Q: What is the target?

A: It is a [ribosomal protein bS18]-alanine N-acetyltransferase from Desulfobulbales. The site spans a helix, several strands and nearby loops, mixing charged and aromatic side chains.

Q: The target sequence is: MQKAWSDRILVKAMASNDVEAVVDLEKQVFSPWNKSLIKSELKYASSIALVVKTAGELAGWCCCRYENTEAELLKMTVAEKWRRRSVATRLLNALESRLRAMSVESLYLEVRAKNVPATTFYNQAGFTVTGRRINYYSQPNDHALILQKLLYDH

The starting 69-residue minibinder is: DVEAELRRLKAEYEEVLARGPLSPSEAVHFGFLARRLIRKLLPDPDYPGYDRIMAEIEALKREVERNVA

A model of the two together, with the target as the first chain:
């Protein structure tokens, strides 16, 4: 396959036939979701699950729940070999577009304060810190940052 | 009102738990709502009973984690 990465990167709603690939992708992370949770979130009415496929492979996925005007990004995983290839950005942009269409106004997430790659990414994506839970995490000790992105135009 | 919302959330949790251990989806539901209450309470340290209510929300989160099927 000789096409440019941007032409081969597709963001789509996750379908049931993506479950096994998402389970396999989750094996690459510290706190993987199991198959049962992934399947149940795929079926949940007020959730959005998206996948990124490129060159016939699953490069990343995310899962979000929403209620009223608020949403929370619960999981975002990008395969190690596809990192720094705009996969996370494409997932996030597609997620935000769907949330705006549903009149969601705020997107939240929680992240370890010491997770510099993630905090740098979300800051560059327009998230700001709106709260901190001091020493919420252990092994090692770390704060939980609450990040927010406003999805409406004021 | 955060305390009223917490009271309603606790009531819903107890009703669901009475039917058996929480499904993974139910655990995500209660976690999502509990975190939303935390986000409402954190910026208001003068809220009456702040420390107690925050502790109750955190305790609910731990209980949810313990009672997943």

How do they meet?

A: The binder's second helix runs from target L37 past R65 to the acidic E70 and E72, while its third helix reaches target R133 and Y136. All structures here are computed, and each effect reflects a prediction model's assessment of the interface, not a measurement. Substitutions are always in the binder, and each candidate is compared with the parent sequence, the best design so far.

Q: Binder H29 only grazes target Y44 and R65, and R36 grazes target E67, N68 and E70. What happens to binding with H29Q/R36K?

A: Predicted binding improves, and this becomes the parent sequence. Q29 hydrogen-bonds to target Y44 and R65, while K36 forms a salt bridge with target E67 and rests against E70. Both seem to turn loose neighbors into polar partners, so neither takes sole credit.

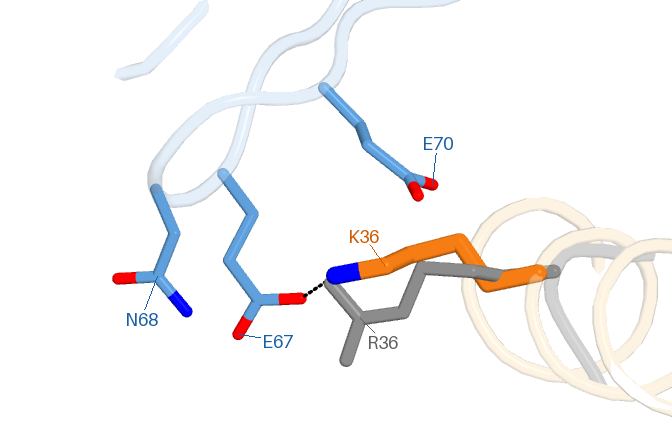
R36K near target E67, N68 and E70, with the old side chain gray, the new one orange and target residues blue. Each close-up shows one of several predicted models, with close polar atoms joined by dashes; some don't hold up in repeat predictions, and the text doesn't count them.

Q: Binder V28 touches target R65, and F32 lies across target R65, Y66, E67 and E72. In which direction does V28I/F32N push binding?

A: Sharply downward in the prediction, with no reliable placement of the binder. Small, polar asparagine probably cannot replace the ring's broad contact, though the bulkier I28 may contribute.

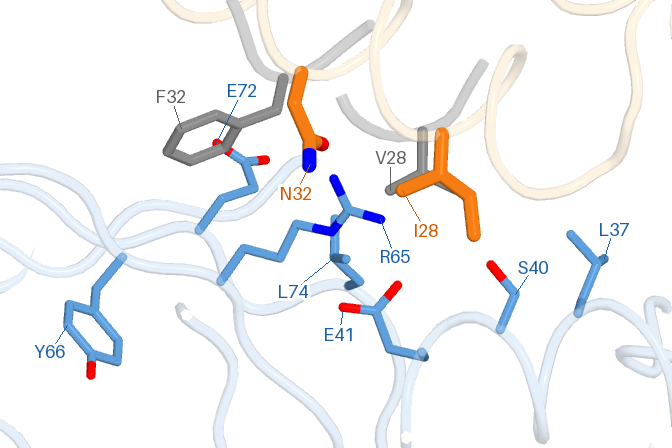
V28I/F32N near target L37, R65, Y66 and E72.

Q: Binder V28 meets target R65, and loop residue L42 brushes target G131, R132 and I146. Is V28E/L42N likely to be harmful?

A: Yes, likely very harmful. E28 touches target R65 and L74, and N42 touches target G131. The glutamate makes no salt bridge, so it may be partly buried without compensation.

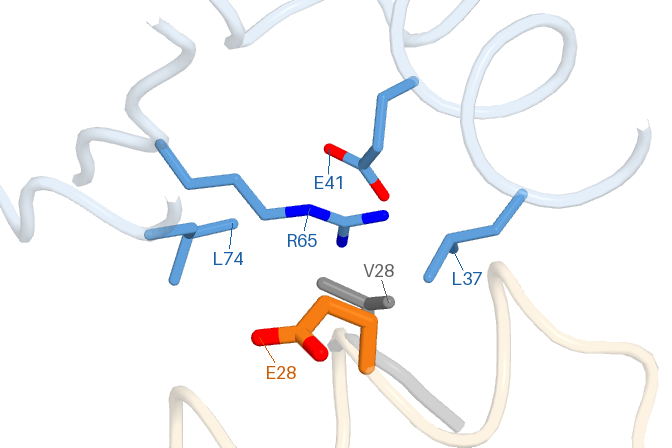
V28E near target L37, E41, R65 and L74.

Q: Besides binder V28 against target R65, there is a salt bridge from binder E58 to target R133. Is V28H/E58N affinity-enhancing, affinity-reducing or neutral?

A: Affinity-reducing, as modelled. H28 meets target W33 and L37 instead, N58 offers target R133 only a neutral hydrogen bond, and binder S25 loses its bonds to target R65. These losses apparently outweigh new third-helix contacts with target Y136.

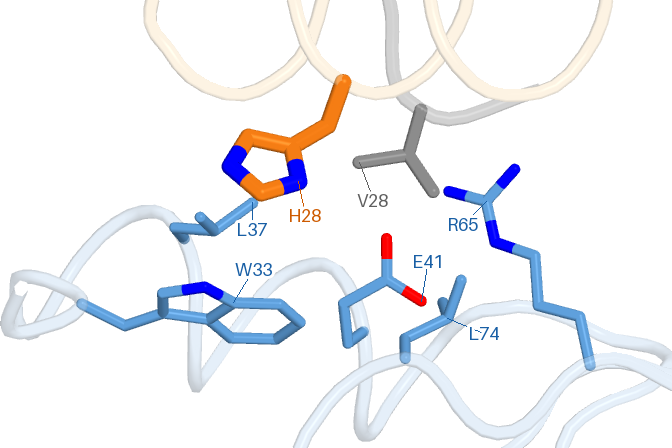
V28H near target W33, L37 and R65.

Q: Binder S23 has no lasting target contact, and K61 sits near the similarly charged target R133. Does S23P/K61I tighten or loosen the modelled complex?

A: It tightens it greatly, and both substitutions are carried forward. P23 makes no steady contact either, and I61 just skims target R133 and Y136, but binder R62 and E65 now hydrogen-bond to target Y136. Removing the repulsion plausibly lets the third helix settle, while proline may stiffen the loop.

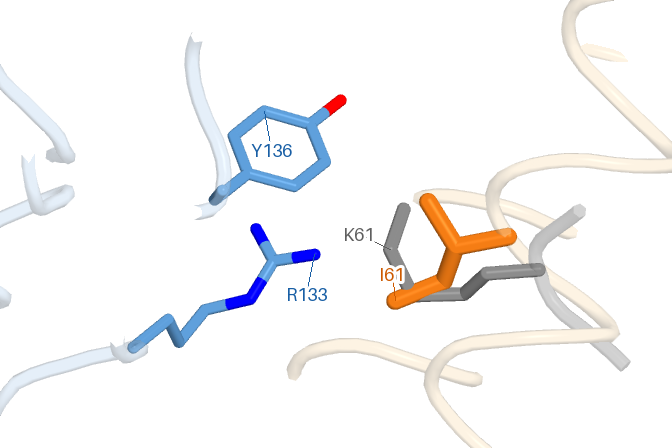
K61I near target R133 and Y136.

Q: Binder Q29 hydrogen-bonds to target Y44 and R65, F32 covers target R65 through E67 and E72, and I38 touches target R133. What happens with Q29N/F32Y/I38Y?

A: Binding probably stays level, and the parent sequence stands. N29 keeps the bond to target R65, Y32 still covers target R65 and E72, and Y38 only grazes the target. Tyrosine's similar ring may suffice, with small gains elsewhere offsetting the losses.

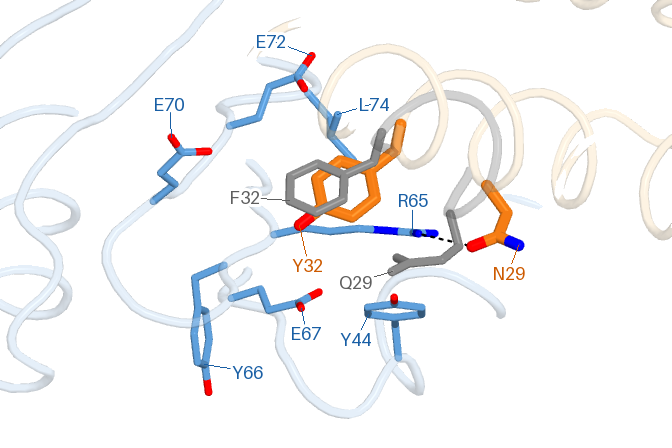
F32Y and Q29N near target Y44, R65, E67 and E72.

Q: Binder S25 has a backbone hydrogen bond with target R65, which F32 also covers. Which way does S25L/F32E push binding?

A: Steeply downward in the model, which finds no convincing arrangement. Glutamate removes the ring and puts negative charge near target E67 and E72, a likely mismatch. Leucine's share is unknown.

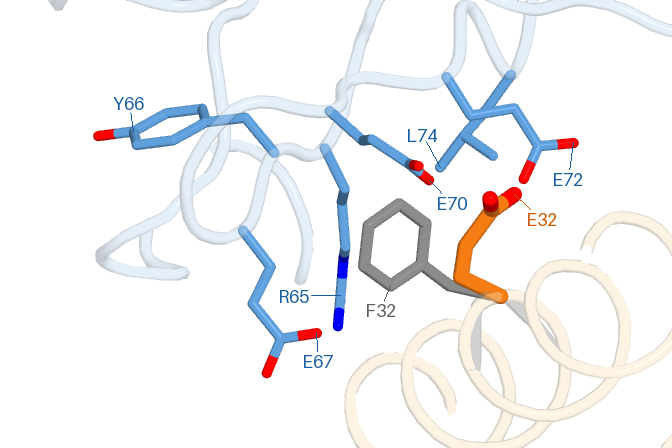
F32E, overlaid on the parent's pose, near target R65, E67 and E72.

Q: Binder S25 and Q29 both bond to target R65, and Q29 also bonds to target Y44. Is S25D/Q29F likely to hurt?

A: Yes, it is predicted to be harmful. D25 preserves the backbone bond, but F29 hardly reaches either target residue. Phenylalanine cannot replace the amide's hydrogen bonds, which may explain the decline.

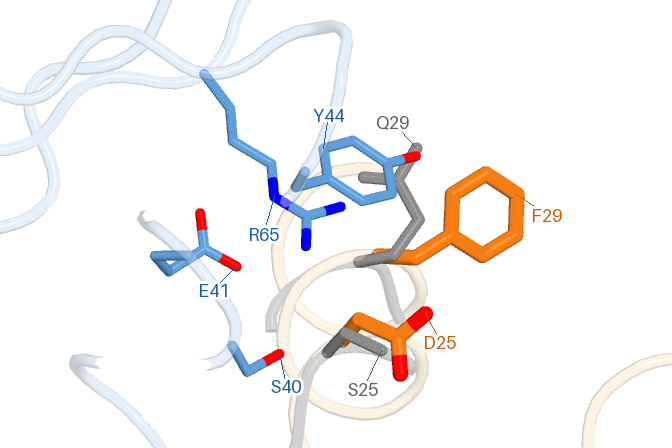
S25D/Q29F near target S40, Y44 and R65.

Q: Binder P24 rests on target S36 and L37, F32 on the patch around target R65, and I38 on target R133. How would you classify P24E/F32Y/I38K?

A: As strongly affinity-reducing in the prediction, leaving the binder's position uncertain. Y32 is tolerated in an earlier combination, so suspicion falls on the new charges: E24 by the nonpolar target L37 and K38 by the positive target R133.

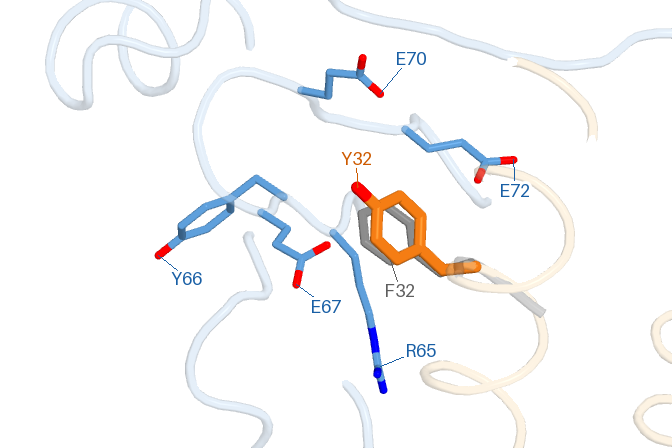
F32Y, overlaid on the parent's pose, near target R65, Y66 and E72.

Q: Binder P24 touches target S36 and L37, while R35 and E58 form salt bridges with target E72 and R133, respectively. Does P24I/R35K/E58P tighten or loosen the modelled complex?

A: It loosens it considerably. I24 keeps proline's contacts, and K35 keeps the bridge but lies near the positive target R133. P58 loses its bridge and probably distorts the third helix.

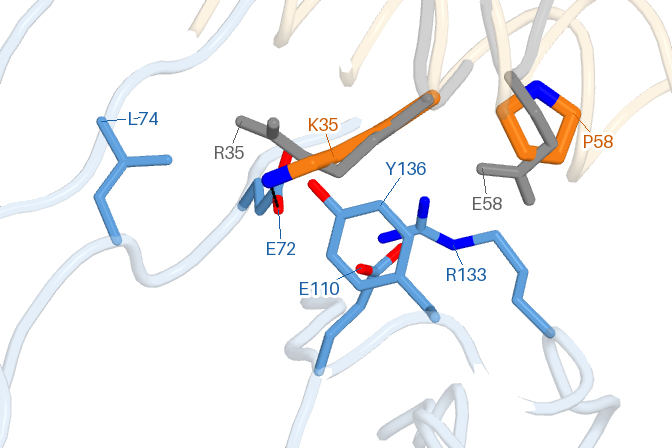
R35K and E58P near target E72, E110 and R133.

Q: Binder R39 pairs with target E70 and lies against Y108 and I146, E58 pairs with target R133, and R62 bonds to target Y136's backbone. What happens with R39A/E58G/R62V?

A: Binding probably deteriorates severely, and no dependable complex emerges. None of the replacements can make those polar interactions, and glycine may also weaken the helix.

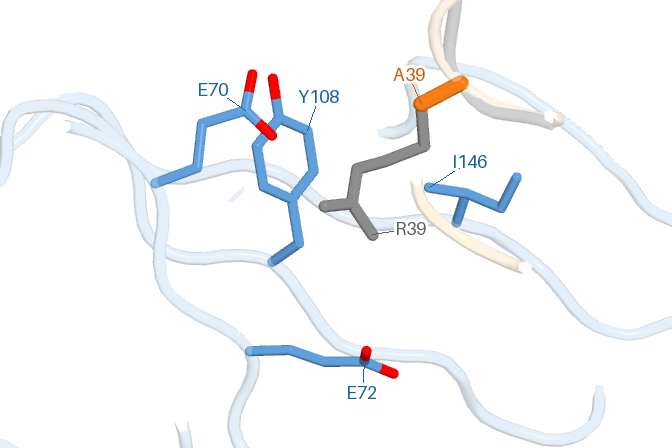
R39A, overlaid on the parent's pose, near target E70, Y108 and I146.

Q: Binder S25 and Q29 bond to target R65, and binder E65 to target Y136. In which direction does S25D/Q29F/E65L push binding?

A: Far downward, with no trustworthy predicted pose. S25D/Q29F alone costs less, which implicates E65L in this background, perhaps because leucine cannot bond to target Y136.

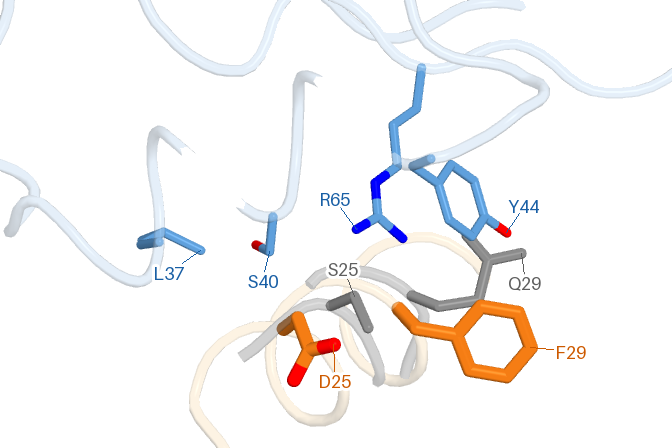
S25D and Q29F near target S40, Y44 and R65.

Q: Binder F32 covers the patch around target R65, and R39 pairs with target E70. Is F32N/R39Y likely to be harmful?

A: Yes, very harmful in the model, which cannot place the binder with confidence. Losing both the ring and the positive charge probably undermines the middle of the interface.

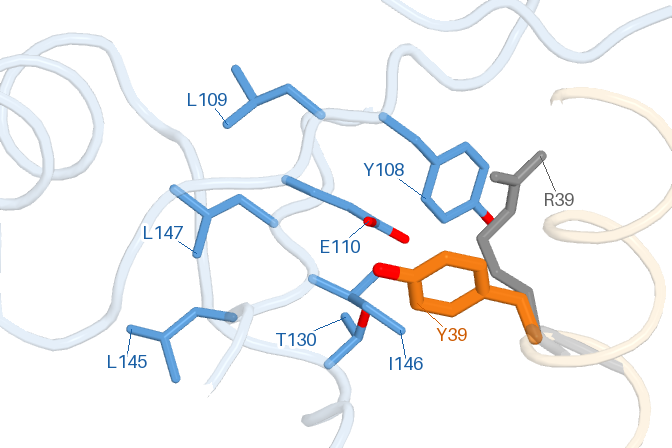
R39Y, overlaid on the parent's pose, near target Y108, E110 and I146.

Q: Binder S25 bonds to target R65, F32 lies over it, and E58 pairs with target R133. Is S25N/F32H/E58Y affinity-enhancing, affinity-reducing or neutral?

A: Markedly affinity-reducing, by prediction. N25 loses the backbone bond. H32 touches target R65 and bonds to E72 but leaves Y66 and E67, while Y58 leans on target R133 and Y136. The new contacts seem a poor trade for broad ring coverage and a salt bridge.

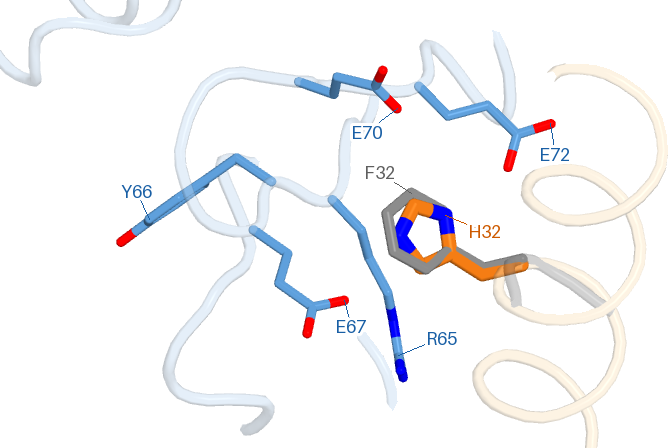
F32H near target R65, Y66, E67 and E72.

Q: Binder P24 sits against target S36 and L37, and R39 reaches target E70, Y108 and I146. Does P24K/R39I tighten or loosen the modelled complex?

A: It loosens it drastically, leaving no well-defined pose. Isoleucine cannot pair with target E70, and lysine may suit target L37 less than compact, nonpolar proline does.

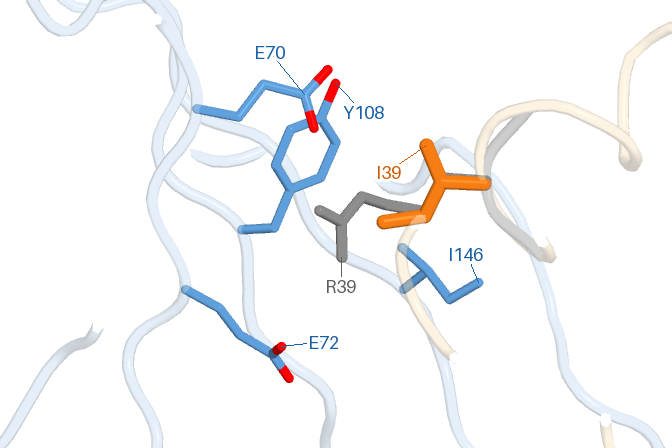
R39I, overlaid on the parent's pose, near target E70, Y108 and I146.

Q: Binder F32 lies on the patch around target R65, R39 pairs with target E70, and E65 bonds to target Y136. What happens with F32W/R39D/E65L?

A: Binding probably deteriorates badly, and the docking is unresolved. Aspartate likely repels target E70, and leucine cannot bond to target Y136, so tryptophan's own effect remains unclear.

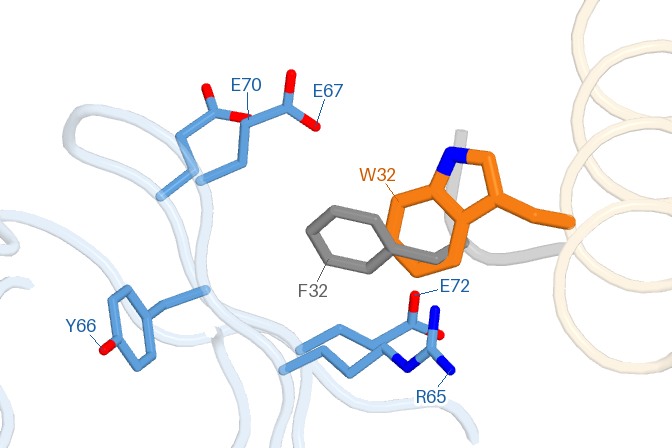
F32W near target R65, Y66, E67 and E72.

Q: Binder S25 has its backbone bond with target R65, I38 touches target R133, and K40 makes no persistent contact. Which way does S25G/I38V/K40R push binding?

A: Upward in the prediction, making this the parent sequence. G25 keeps the backbone bond, while V38 and R40 have no steady target partners. Binder V28 gains target W33 and F32 gains target A71, but Q29 loses its bond to target Y44. Smaller side chains may let the helix reseat, though the contacts do not clearly explain the gain.

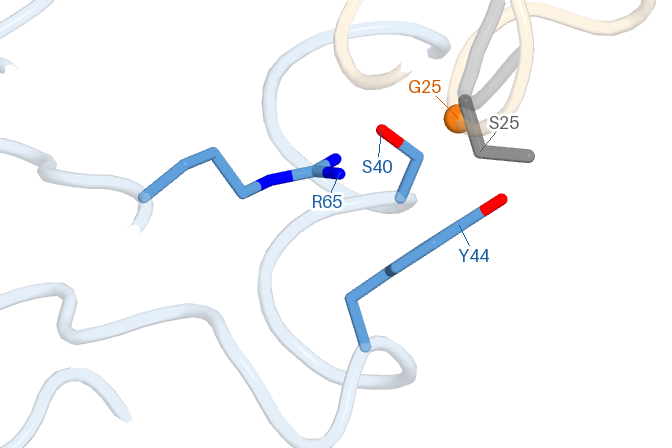
S25G near target S40, Y44 and R65.

Q: Binder R39 pairs with target E70 and touches Y108, while D51 pairs with target R132 and touches I134. Is R39S/D51S likely to be harmful?

A: Yes, likely very harmful. S39 retains only target Y108, S51 falls out of contact, and binder Y50 lets go of target R132. Serine is short and uncharged, so the lost salt bridges are the probable cause.

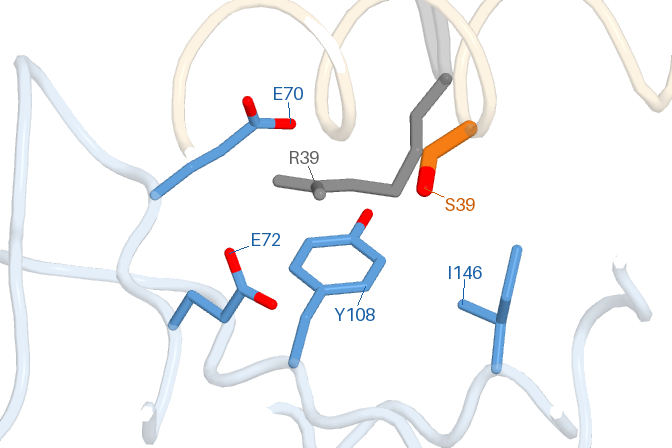
R39S near target E70, E72 and Y108.

Q: Binder G25 has the backbone bond with target R65, P45 skims target T130 through R132, and R62 bonds to target Y136's backbone. How would you classify G25E/P45R/R62D?

A: As affinity-reducing, in the model. E25 keeps the bond and adds contact with target S40 and Y44, but R45 makes no lasting contact, D62 only brushes target Y136, and binder Y50 leaves target R132. The weaker hold on that stretch of the target probably outweighs the additions.

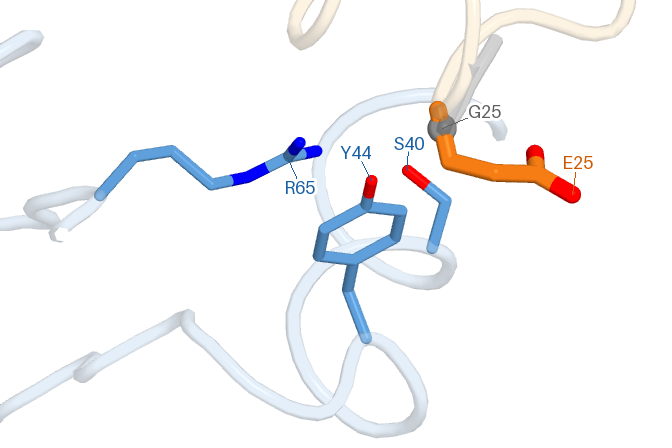
G25E near target S40, Y44 and R65.

Q: Which design is best overall?

A: The one carrying S23P/S25G/H29Q/R36K/I38V/K40R/K61I, which is predicted to bind far better than the start, with a confidently modelled interface.

Its sequence is: DVEAELRRLKAEYEEVLARGPLPPGEAVQFGFLARKLVRRLLPDPDYPGYDRIMAEIEALIREVERNVA

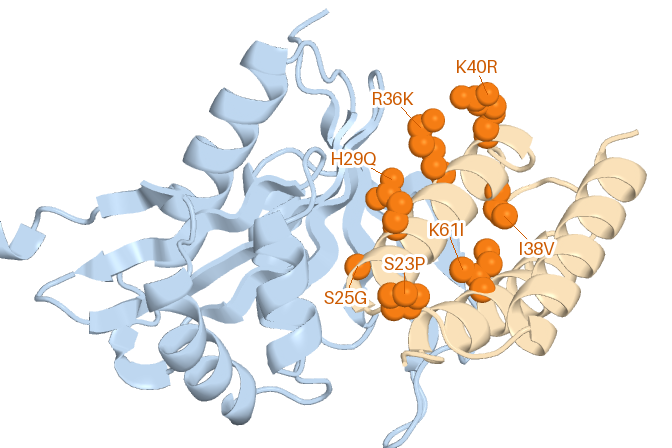
The final complex, with the target pale blue, the binder pale orange and side chains that differ from the start as orange spheres.

Q: What does this target want from a binder?

A: Substitutions come in groups, so individual preferences are inferences. On the binder's second helix, the predictions favor phenylalanine, or possibly tyrosine, at 32, over target R65 through E67. They favor positive R35, K36 and R39 facing target E72, E67 and E70, respectively. Nearby, they favor compact, nonpolar P24 and V28, a small residue at 25, and an amide at 29 that bonds to target R65.

On the third helix, they favor acidic D51 and E58 opposite target R132 and R133, Y50 against target R132, an uncharged residue at 61, and R62 reaching target Y136's backbone. Keeping binder E65 also looks prudent.

They disfavor small or charged residues at binder position 32, losing arginine at 39, charge at 24 or 28, proline or glycine within the third helix, and additional positive charge beside target R133.